# Design review: a minibinder against a Clostridium DUF3783 domain-containing protein

The binder covers a surface of this DUF3783 domain-containing protein built around a hydrophobic strand and the loop that follows it, flanked by helices that mix charged, aliphatic and aromatic side chains. The starting design, 75 residues long, meets it with two helices and their connecting loop. All structures and binding effects described here are computed, and none is measured.

Target sequence: MSSKSKILFYGFSTTDLKSLDIKYDMVNINEQMEDMIIKDILELNTNENIDKDKKEKIILFSNLEDKDLNNIIPIVRKHLGKEPILAVVTPISINWTFSDLKKELIRERDYFSSLQAGKGKNNE

Starting binder: NDPPYLPIRALIELQDQGVYVGRKSLFRIFEEQYEELKEKGEDTREFIEEIKEMMEEYPRLRDILEKVLKKMLSQ

The predicted pose of the binder on its target:
Amino acid sequence: MSSKSKILFYGFSTTDLKSLDIKYDMVNINEQMEDMIIKDILELNTNENIDKDKKEKIILFSNLEDKDLNNIIPIVRKHLGKEPILAVVTPISINWTFSDLKKELIRERDYFSSLQAGKGKNNE
Amino acid sequence: NDPPYLPIRALIELQDQGVYVGRKSLFRIFEEQYEELKEKGEDTREFIEEIKEMMEEYPRLRDILEKVLKKMLSQ
């Protein structure tokens, strides 16, 4: 049994996602799904209309090979910007709730931001 | 010479592309792969050497990789 490749979107309006013409199955995570385990979210096949933009935007890639990731990442950043957190679902995090995964990803972003600030160097 | 048993390097390289993995998730992946080797009664020395190489290749992960090594060598 093969897993299907999916991309999960959180914090985007339906309008934002309609401009994204990609061939992968997509799931738009709403607030009612935040306590669902990622594995169960991946079984969903429908997108719901979501009118609200959120401050924290997350895009999760599930079961995409390296070739597919290299193709999709530039497309996503061009159409949806650089502020969304991009992450992959792992064999560990697939068993977490989205709420727990979101907290971990935000913490990871803050950690890397802290590392750059703590260096005190600005070689850009 | 492929690293034994692991897509972990691919996951680590995604961070260079700005794609997160989750630090707790990464630590647990190392733990589970080491425990799987022990369960099968296989020699874990090559796995430990690979982790040491990763510490040199990915200084940003040194704190996680040191914790992994410390746990594995204490067993």
């Amino acid at each position: 049994m093969s897993s299907k490749s999916k991309i999960l979107f959180y914090g985007f309006s339906t309008t934002d996602l309609k401009s994204l013409d990609i061939k992968y199955d997509m799931v738009n995570i709403n607030e009612q799904m935040e306590d669902m385990i990622i594995k169960d979210i991946l079984e969903l096949n429908t997108n719901e209309n979501i009118d609200k933009d959120k401050k924290e935007k997350i895009i999760l890639f599930s079961n995409l090979e390296d070739k597919d990731l290299n193709n999709i990442i530039p497309i996503v950043r061009k159409h949806l910007g650089k502020e969304p957190i991009l992450a992959v679902v792992t064999p560990i995090s697939i068993n977490w709730t989205f709420s727990d995964l979101k907290k971990e990803l935000i913490r990871e972003r803050d950690y890397f931001s802290s590392l750059q600030a703590g260096k005190g160097k600005n070689n850009e | 010479n492929d690293p034994p048993y692991l897509p972990i390097r691919a996951l680590i390289e995604l961070q260079d592309q700005g794609v997160y993995v989750g630090r707790k998730s990464l630590f647990r992946i190392f733990e589970e792969q080491y425990e799987e080797l022990k369960e099968k009664g296989e020699d874990t020395r090559e796995f430990i050497e690979e982790i040491k190489e990763m510490m040199e290749e990915y200084p940003r992960l040194r704190d996680i990789l040191e914790k992994v090594l410390k746990k594995m060598l204490s067993q």

Each variant is compared with its parent, the best design up to that point. Replacements are always in the binder.

## 1. V19L

Val19, in the binder's connecting loop, rests against target Ile73, Leu86 and Ala87. With leucine there, predicted binding is far weaker. No reliable bound arrangement emerges, which suggests that hydrophobicity alone is insufficient and that side-chain length or branching matters.

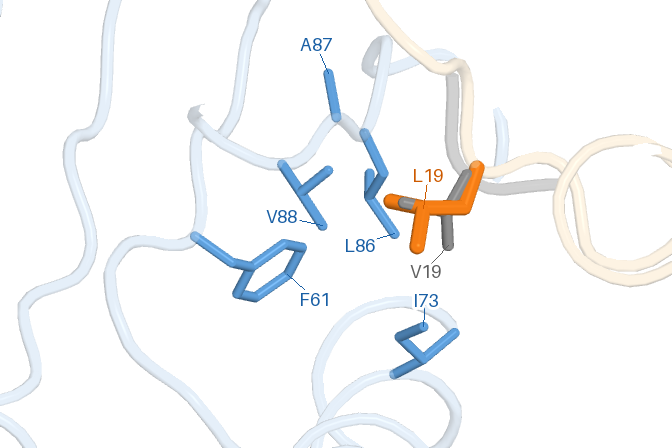
V19L near target Ile73, Leu86 and Ala87, with the old side chain in gray, the new one in orange and target residues in blue. Dashes in these pictures mark polar contacts in a single prediction; only those that persist from model to model count as bonds in the text.

## 2. G18W

The backbone of binder Gly18, just after the first helix, hydrogen-bonds to target Arg77. Tryptophan is predicted to be very harmful, leaving the binder's placement uncertain. This turn may need glycine's backbone freedom, or may lack room for a large ring.

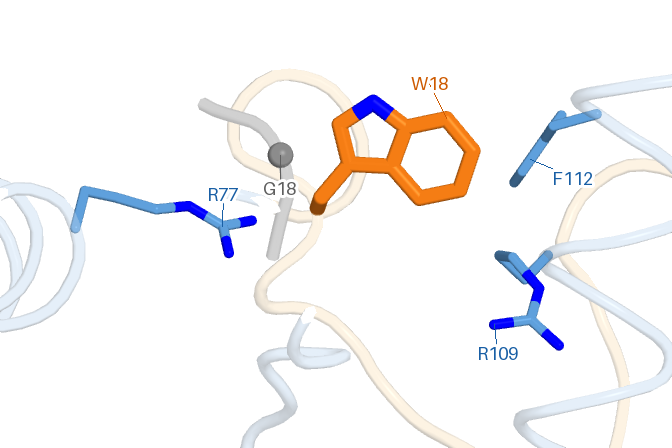
G18W with target Arg77, Arg109 and Phe112.

## 3. G18F

Phenylalanine puts a smaller ring in place of the same glycine, the partner of target Arg77. The variant is expected to be a much weaker binder. It has no dependable pose, so the difficulty seems to extend beyond tryptophan's particular bulk.

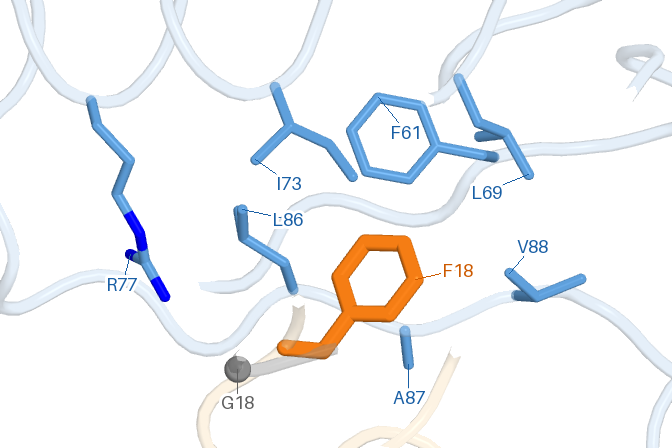
G18F with target Leu69, Ile73, Arg77 and Leu86.

## 4. V19S

Serine brings a small polar group to where binder Val19 meets target Ile73, Leu86 and Ala87. It is expected to reduce affinity sharply. The complex cannot be modelled with confidence, plausibly because a hydroxyl is a poor substitute for valine's methyl groups on a nonpolar patch.

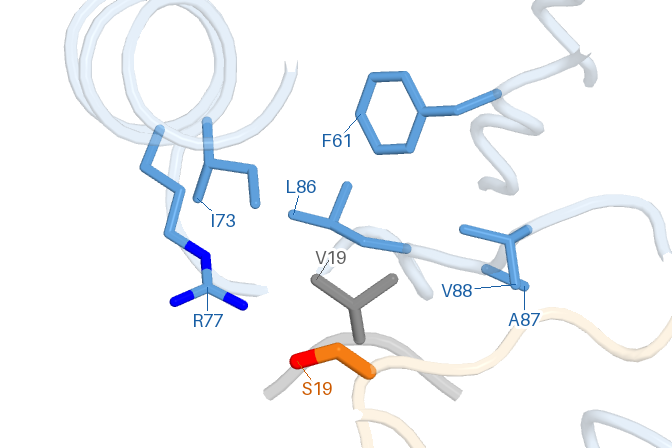
V19S laid onto the parent's pose, beside target Ile73, Leu86 and Ala87.

## 5. V19D

Aspartate replaces binder Val19, introducing a negative charge at the same hydrophobic target patch. This variant is predicted to bind far worse, and no convincing interface forms. Stripping water from a carboxylate without supplying a polar partner is a likely cost.

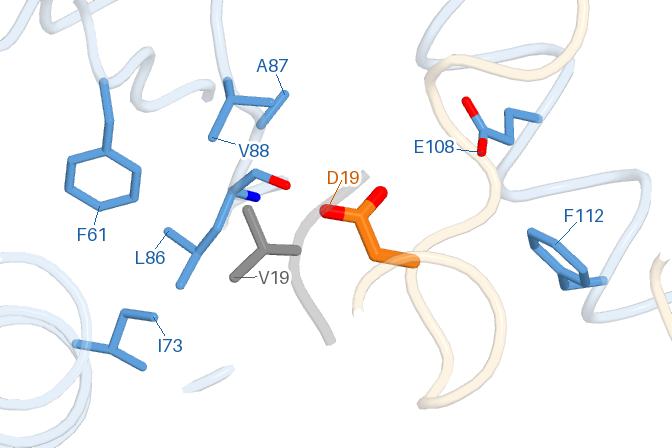
V19D superimposed on the parent's pose, with target Ile73, Leu86 and Ala87.

## 6. S25E

Ser25, in the binder's second helix, hydrogen-bonds to target Thr90 and touches Ile92. Glutamate is predicted to be harmless but no improvement, so serine stays.

Glu25 lies against both target residues without the hydrogen bond. Binder Arg23 gains a salt bridge to target Glu108, and binder Leu6 and Val21 reach target Asp66 and Val88, respectively. Meanwhile, binder Gly22 loses its bond to target Glu108, and binder Lys24 leaves target Glu104. These gains and losses may cancel.

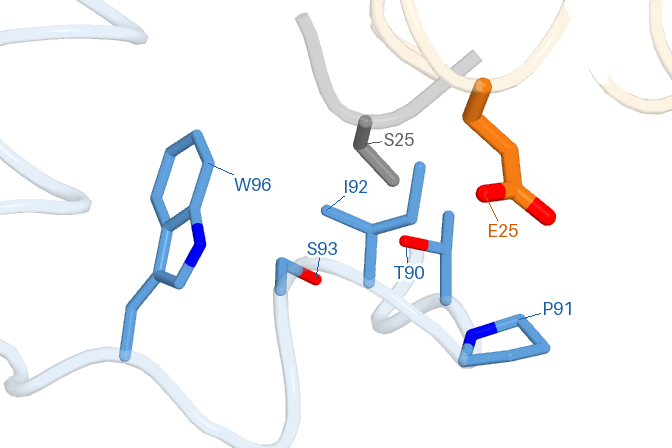
S25E beside target Thr90, Ile92 and Trp96.

## 7. V19A

Alanine trims binder Val19, which contacts target Ile73, Leu86 and Ala87, to a methyl group. Predicted binding is much weaker, with no well-defined pose. Although nonpolar, alanine is probably too small to fill the space that valine occupies.

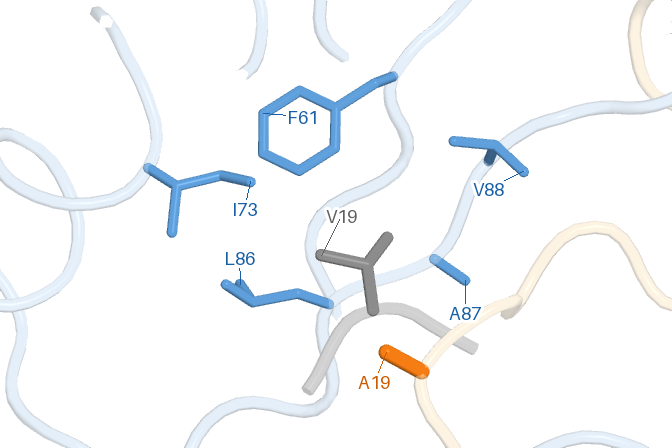
V19A placed on the parent's pose, near target Ile73, Leu86 and Ala87.

## 8. G22K

Binder Gly22 ends the connecting loop and makes a backbone hydrogen bond to target Glu108. Lysine is expected to reduce affinity greatly, and the binder finds no trustworthy position. A positive charge could in principle pair with the glutamate, but close backbone approach or glycine's flexibility may matter more.

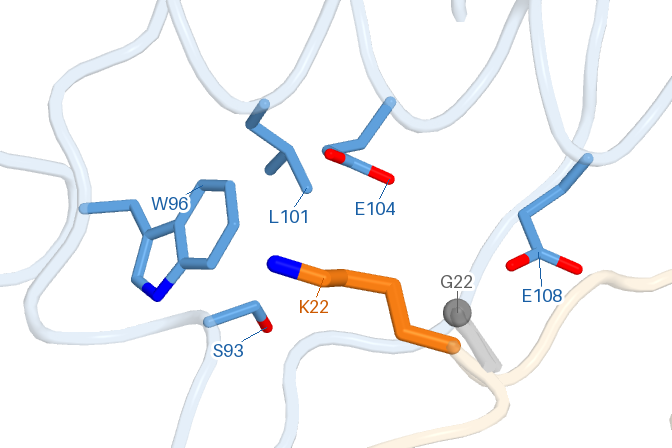
G22K with target Trp96, Glu104 and Glu108.

## 9. Y20F

Binder Tyr20 sits among target Ile85, Glu108, Arg109 and Phe112, while its backbone hydrogen-bonds to that of target Leu86 and Val88. Removing its hydroxyl is predicted to be helpful, and Y20F becomes the parent.

Phenylalanine keeps all these contacts. Elsewhere, binder Leu14, Gly18 and Arg23 lose their respective contacts with target Leu69, Arg77 and Tyr111. The contacts do not explain the gain, though a largely nonpolar recess may accommodate the ring better without a hydroxyl to desolvate.

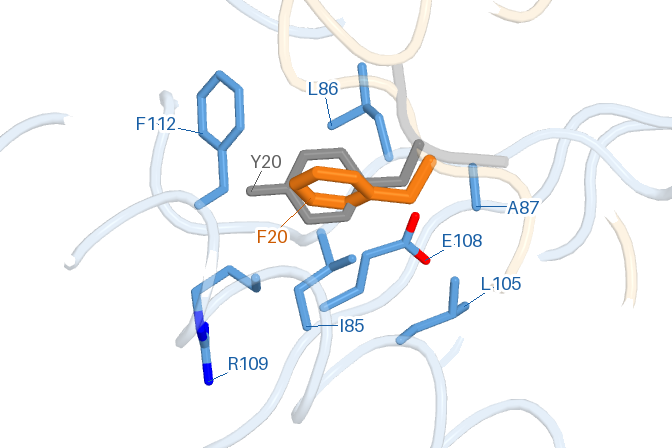
Y20F among target Ile85, Glu108, Arg109 and Phe112.

## 10. I29L

Ile29, on the binder's second helix, leans on target Thr90 and Ile92. The leucine variant is expected to be a stronger binder, and the replacement is carried forward.

Leu29 keeps both contacts and adds target Pro91, while binder Pro4 and Tyr5 gain contacts with target Asn63 and Thr90, respectively. Moving the branch farther from the backbone may fit the target loop better, and leucine also generally favors a helix.

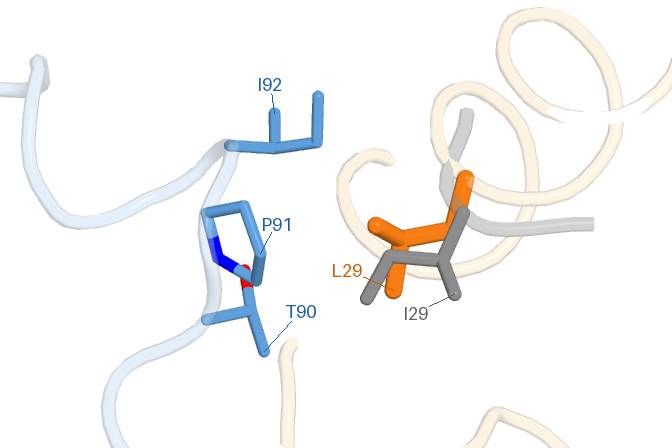
I29L against target Thr90, Pro91 and Ile92.

## 11. Y5I

Near the binder's N-terminus, Tyr5 lies against target Thr90 and Pro91. Isoleucine leaves predicted binding essentially unchanged, and the parent is kept. Ile5 makes no persistent target contact, and binder Leu29 loses target Pro91, suggesting that this peripheral packing contributes little.

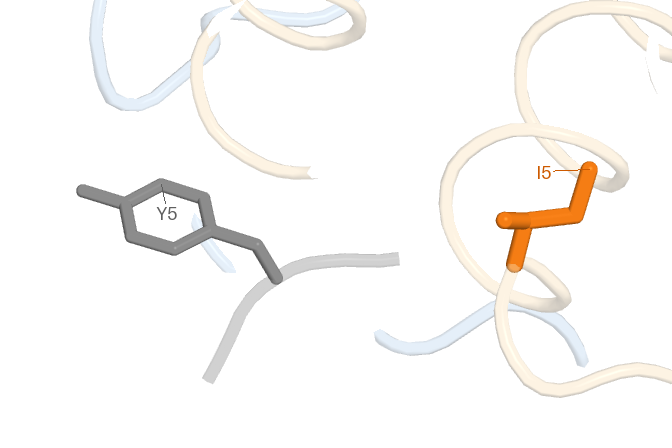
Y5I with the old binder laid onto the new pose and no target residue near enough to draw.

## 12. G18M

In this parent, binder Gly18 again has its backbone bond to target Arg77. With methionine in its place, the design is predicted to bind much worse and lacks a reliable pose. A flexible chain fares like the rings, consistent with a need for glycine's small size or backbone geometry.

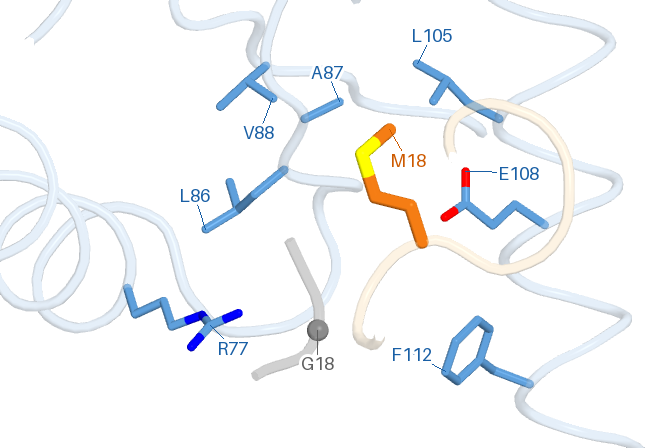
G18M overlaid on the parent's pose, with target Arg77, Leu86 and Ala87.

## 13. L11A

Leu11, in the binder's first helix, only grazes target Val88 and Thr90. Shortening it to alanine is predicted to be harmful.

Ala11 has no lasting contact with the target. Binder Lys24, Ser25 and Leu29 lose their respective packing against target Glu104, Trp96 and Thr90, although Ser25 now nestles against Thr90. Leucine may therefore act indirectly, supporting the position of the second helix.

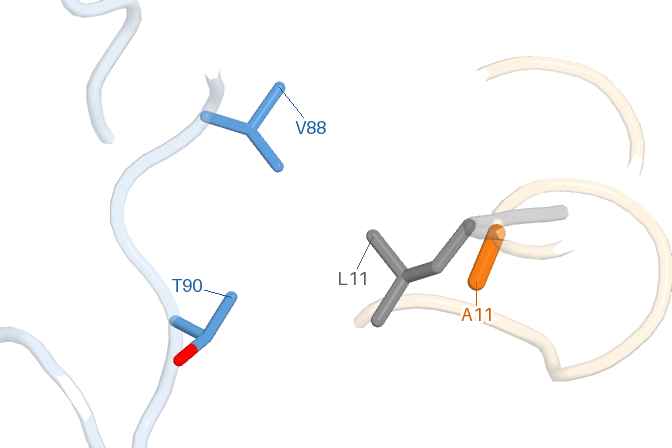
L11A near target Val88 and Thr90.

## 14. V19M

Methionine offers a long, unbranched chain where binder Val19 fits against target Ile73, Leu86 and Ala87. A far weaker binder is expected, and its placement is unresolved. Since larger, smaller and polar replacements all fare badly, valine's compact branched shape appears to be important.

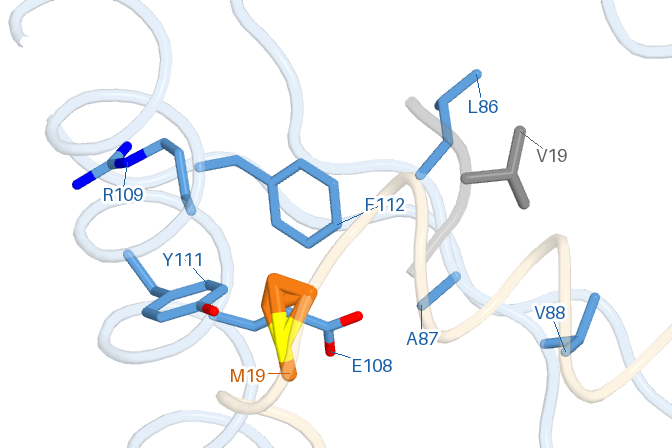
V19M laid onto the parent's pose, with target Leu86, Ala87 and Val88.

## 15. G18L

Leucine replaces binder Gly18, the backbone partner of target Arg77. Predicted binding is far weaker. The binder shifts, and Leu18 touches target Trp96 in another part of the site. That contact probably reflects a loop that can no longer sit in its original place.

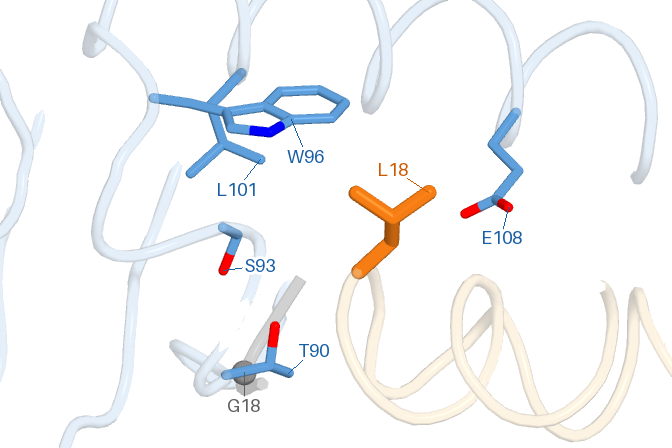
G18L with the old binder laid onto the new pose, near target Thr90, Ser93 and Trp96.

## 16. F20P

Binder Phe20 holds its ring among target Ile85, Glu108, Arg109 and Phe112 and pairs its backbone with target Leu86 and Val88. Proline is predicted to be severely harmful, giving no credible complex. It lacks an amide hydrogen and constrains the backbone, so it likely disrupts strand pairing as well as side-chain packing.

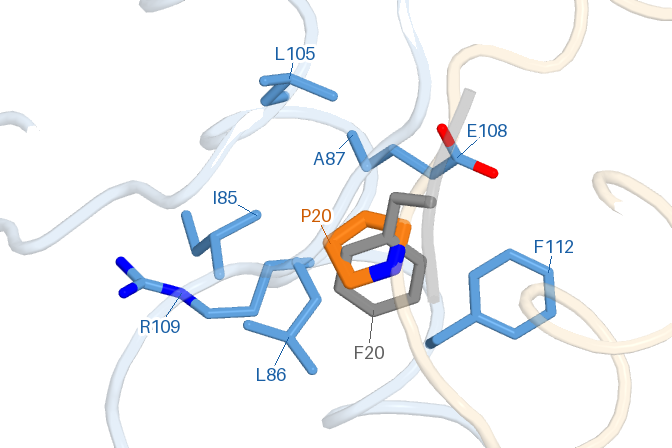
F20P with target Ile85, Leu86, Arg109 and Phe112.

## 17. A10R

Ala10, on the binder's first helix, makes only glancing contact with target Asp66. Arginine is expected to enhance affinity, and this variant becomes the parent.

Arg10 lies against target Asp66, forms a salt bridge with it and hydrogen-bonds to target Asn70. Binder Asp63 also gains contact with target Tyr111. The long, positive side chain probably helps by reaching polar partners that alanine cannot engage.

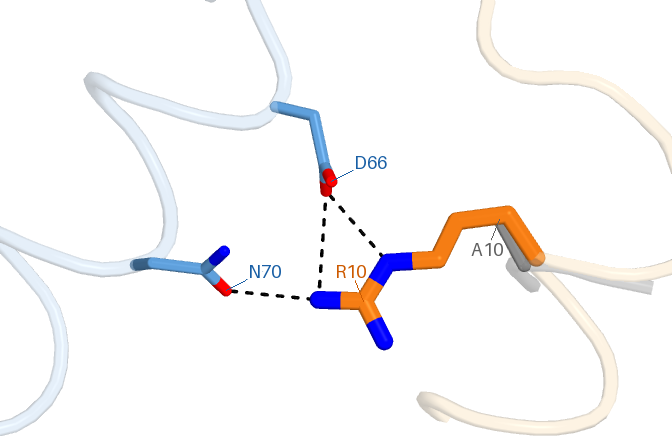
A10R with target Asp66 and Asn70.

## 18. F20I

Isoleucine replaces the ring of binder Phe20, which contacts target Ile85, Glu108, Arg109 and Phe112. The variant is predicted to bind about as well as the parent, so phenylalanine is retained.

Ile20 preserves the backbone pairing and trades target Phe112 for Ala87 and Leu105. Binder Val21 reaches target Val88, and binder Arg23 gains target Tyr111 and a salt bridge to Glu108. Binder Ser25, Arg60 and Asp63 lose packing against target Trp96, Phe112 and Tyr111, respectively. Aromaticity seems dispensable if hydrophobic packing and strand pairing survive.

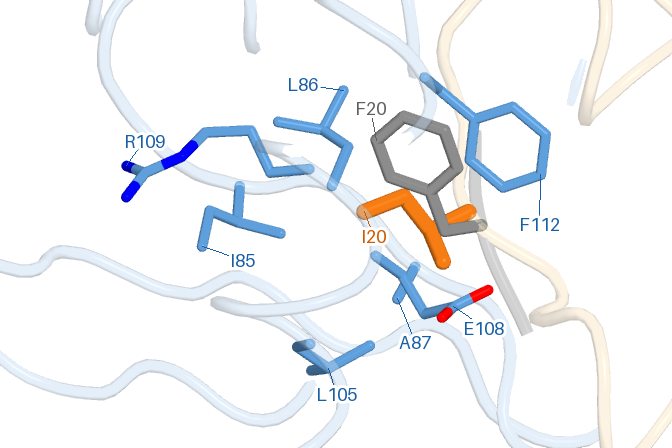
F20I among target Ile85, Ala87, Leu105 and Phe112.

## The resulting design and what the target favors

The best design is A10R+Y20F+I29L, which is predicted to bind far better than the starting design and has a confidently modelled interface.

Its sequence: NDPPYLPIRRLIELQDQGVFVGRKSLFRLFEEQYEELKEKGEDTREFIEEIKEMMEEYPRLRDILEKVLKKMLSQ

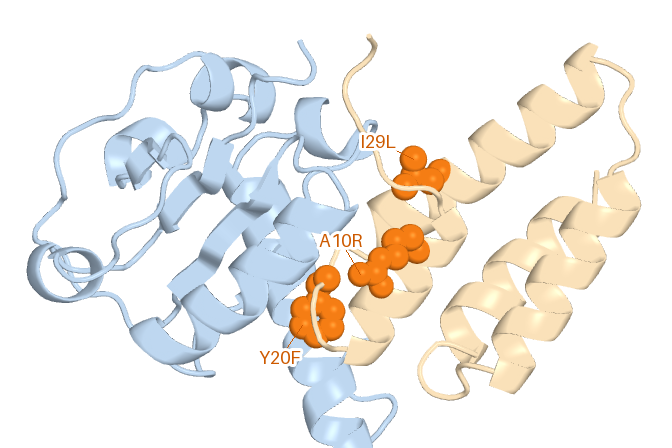
The whole complex, with the target in pale blue, the binder in pale orange and the A10R+Y20F+I29L side chains as orange spheres.

The predictions favor a binder loop that pairs its backbone with target Leu86 and Val88. Binder position 20 suits a hydrophobic residue that preserves this pairing, with phenylalanine ahead of tyrosine and isoleucine comparable to phenylalanine. Valine is preferred at position 19, and glycine at 18 and 22, although small replacements for either glycine remain untested.

Around that loop, the predictions favor arginine at binder position 10, facing target Asp66 and Asn70, and leucine at 29, against target Thr90 to Ile92. Binder Leu11 is worth keeping despite its slight direct contact, while positions 5 and 25 tolerate the replacements tried. The changes to avoid, by these predictions, lie chiefly in the loop: bulky residues at 18, a different size or polarity at 19, proline at 20 and lysine at 22.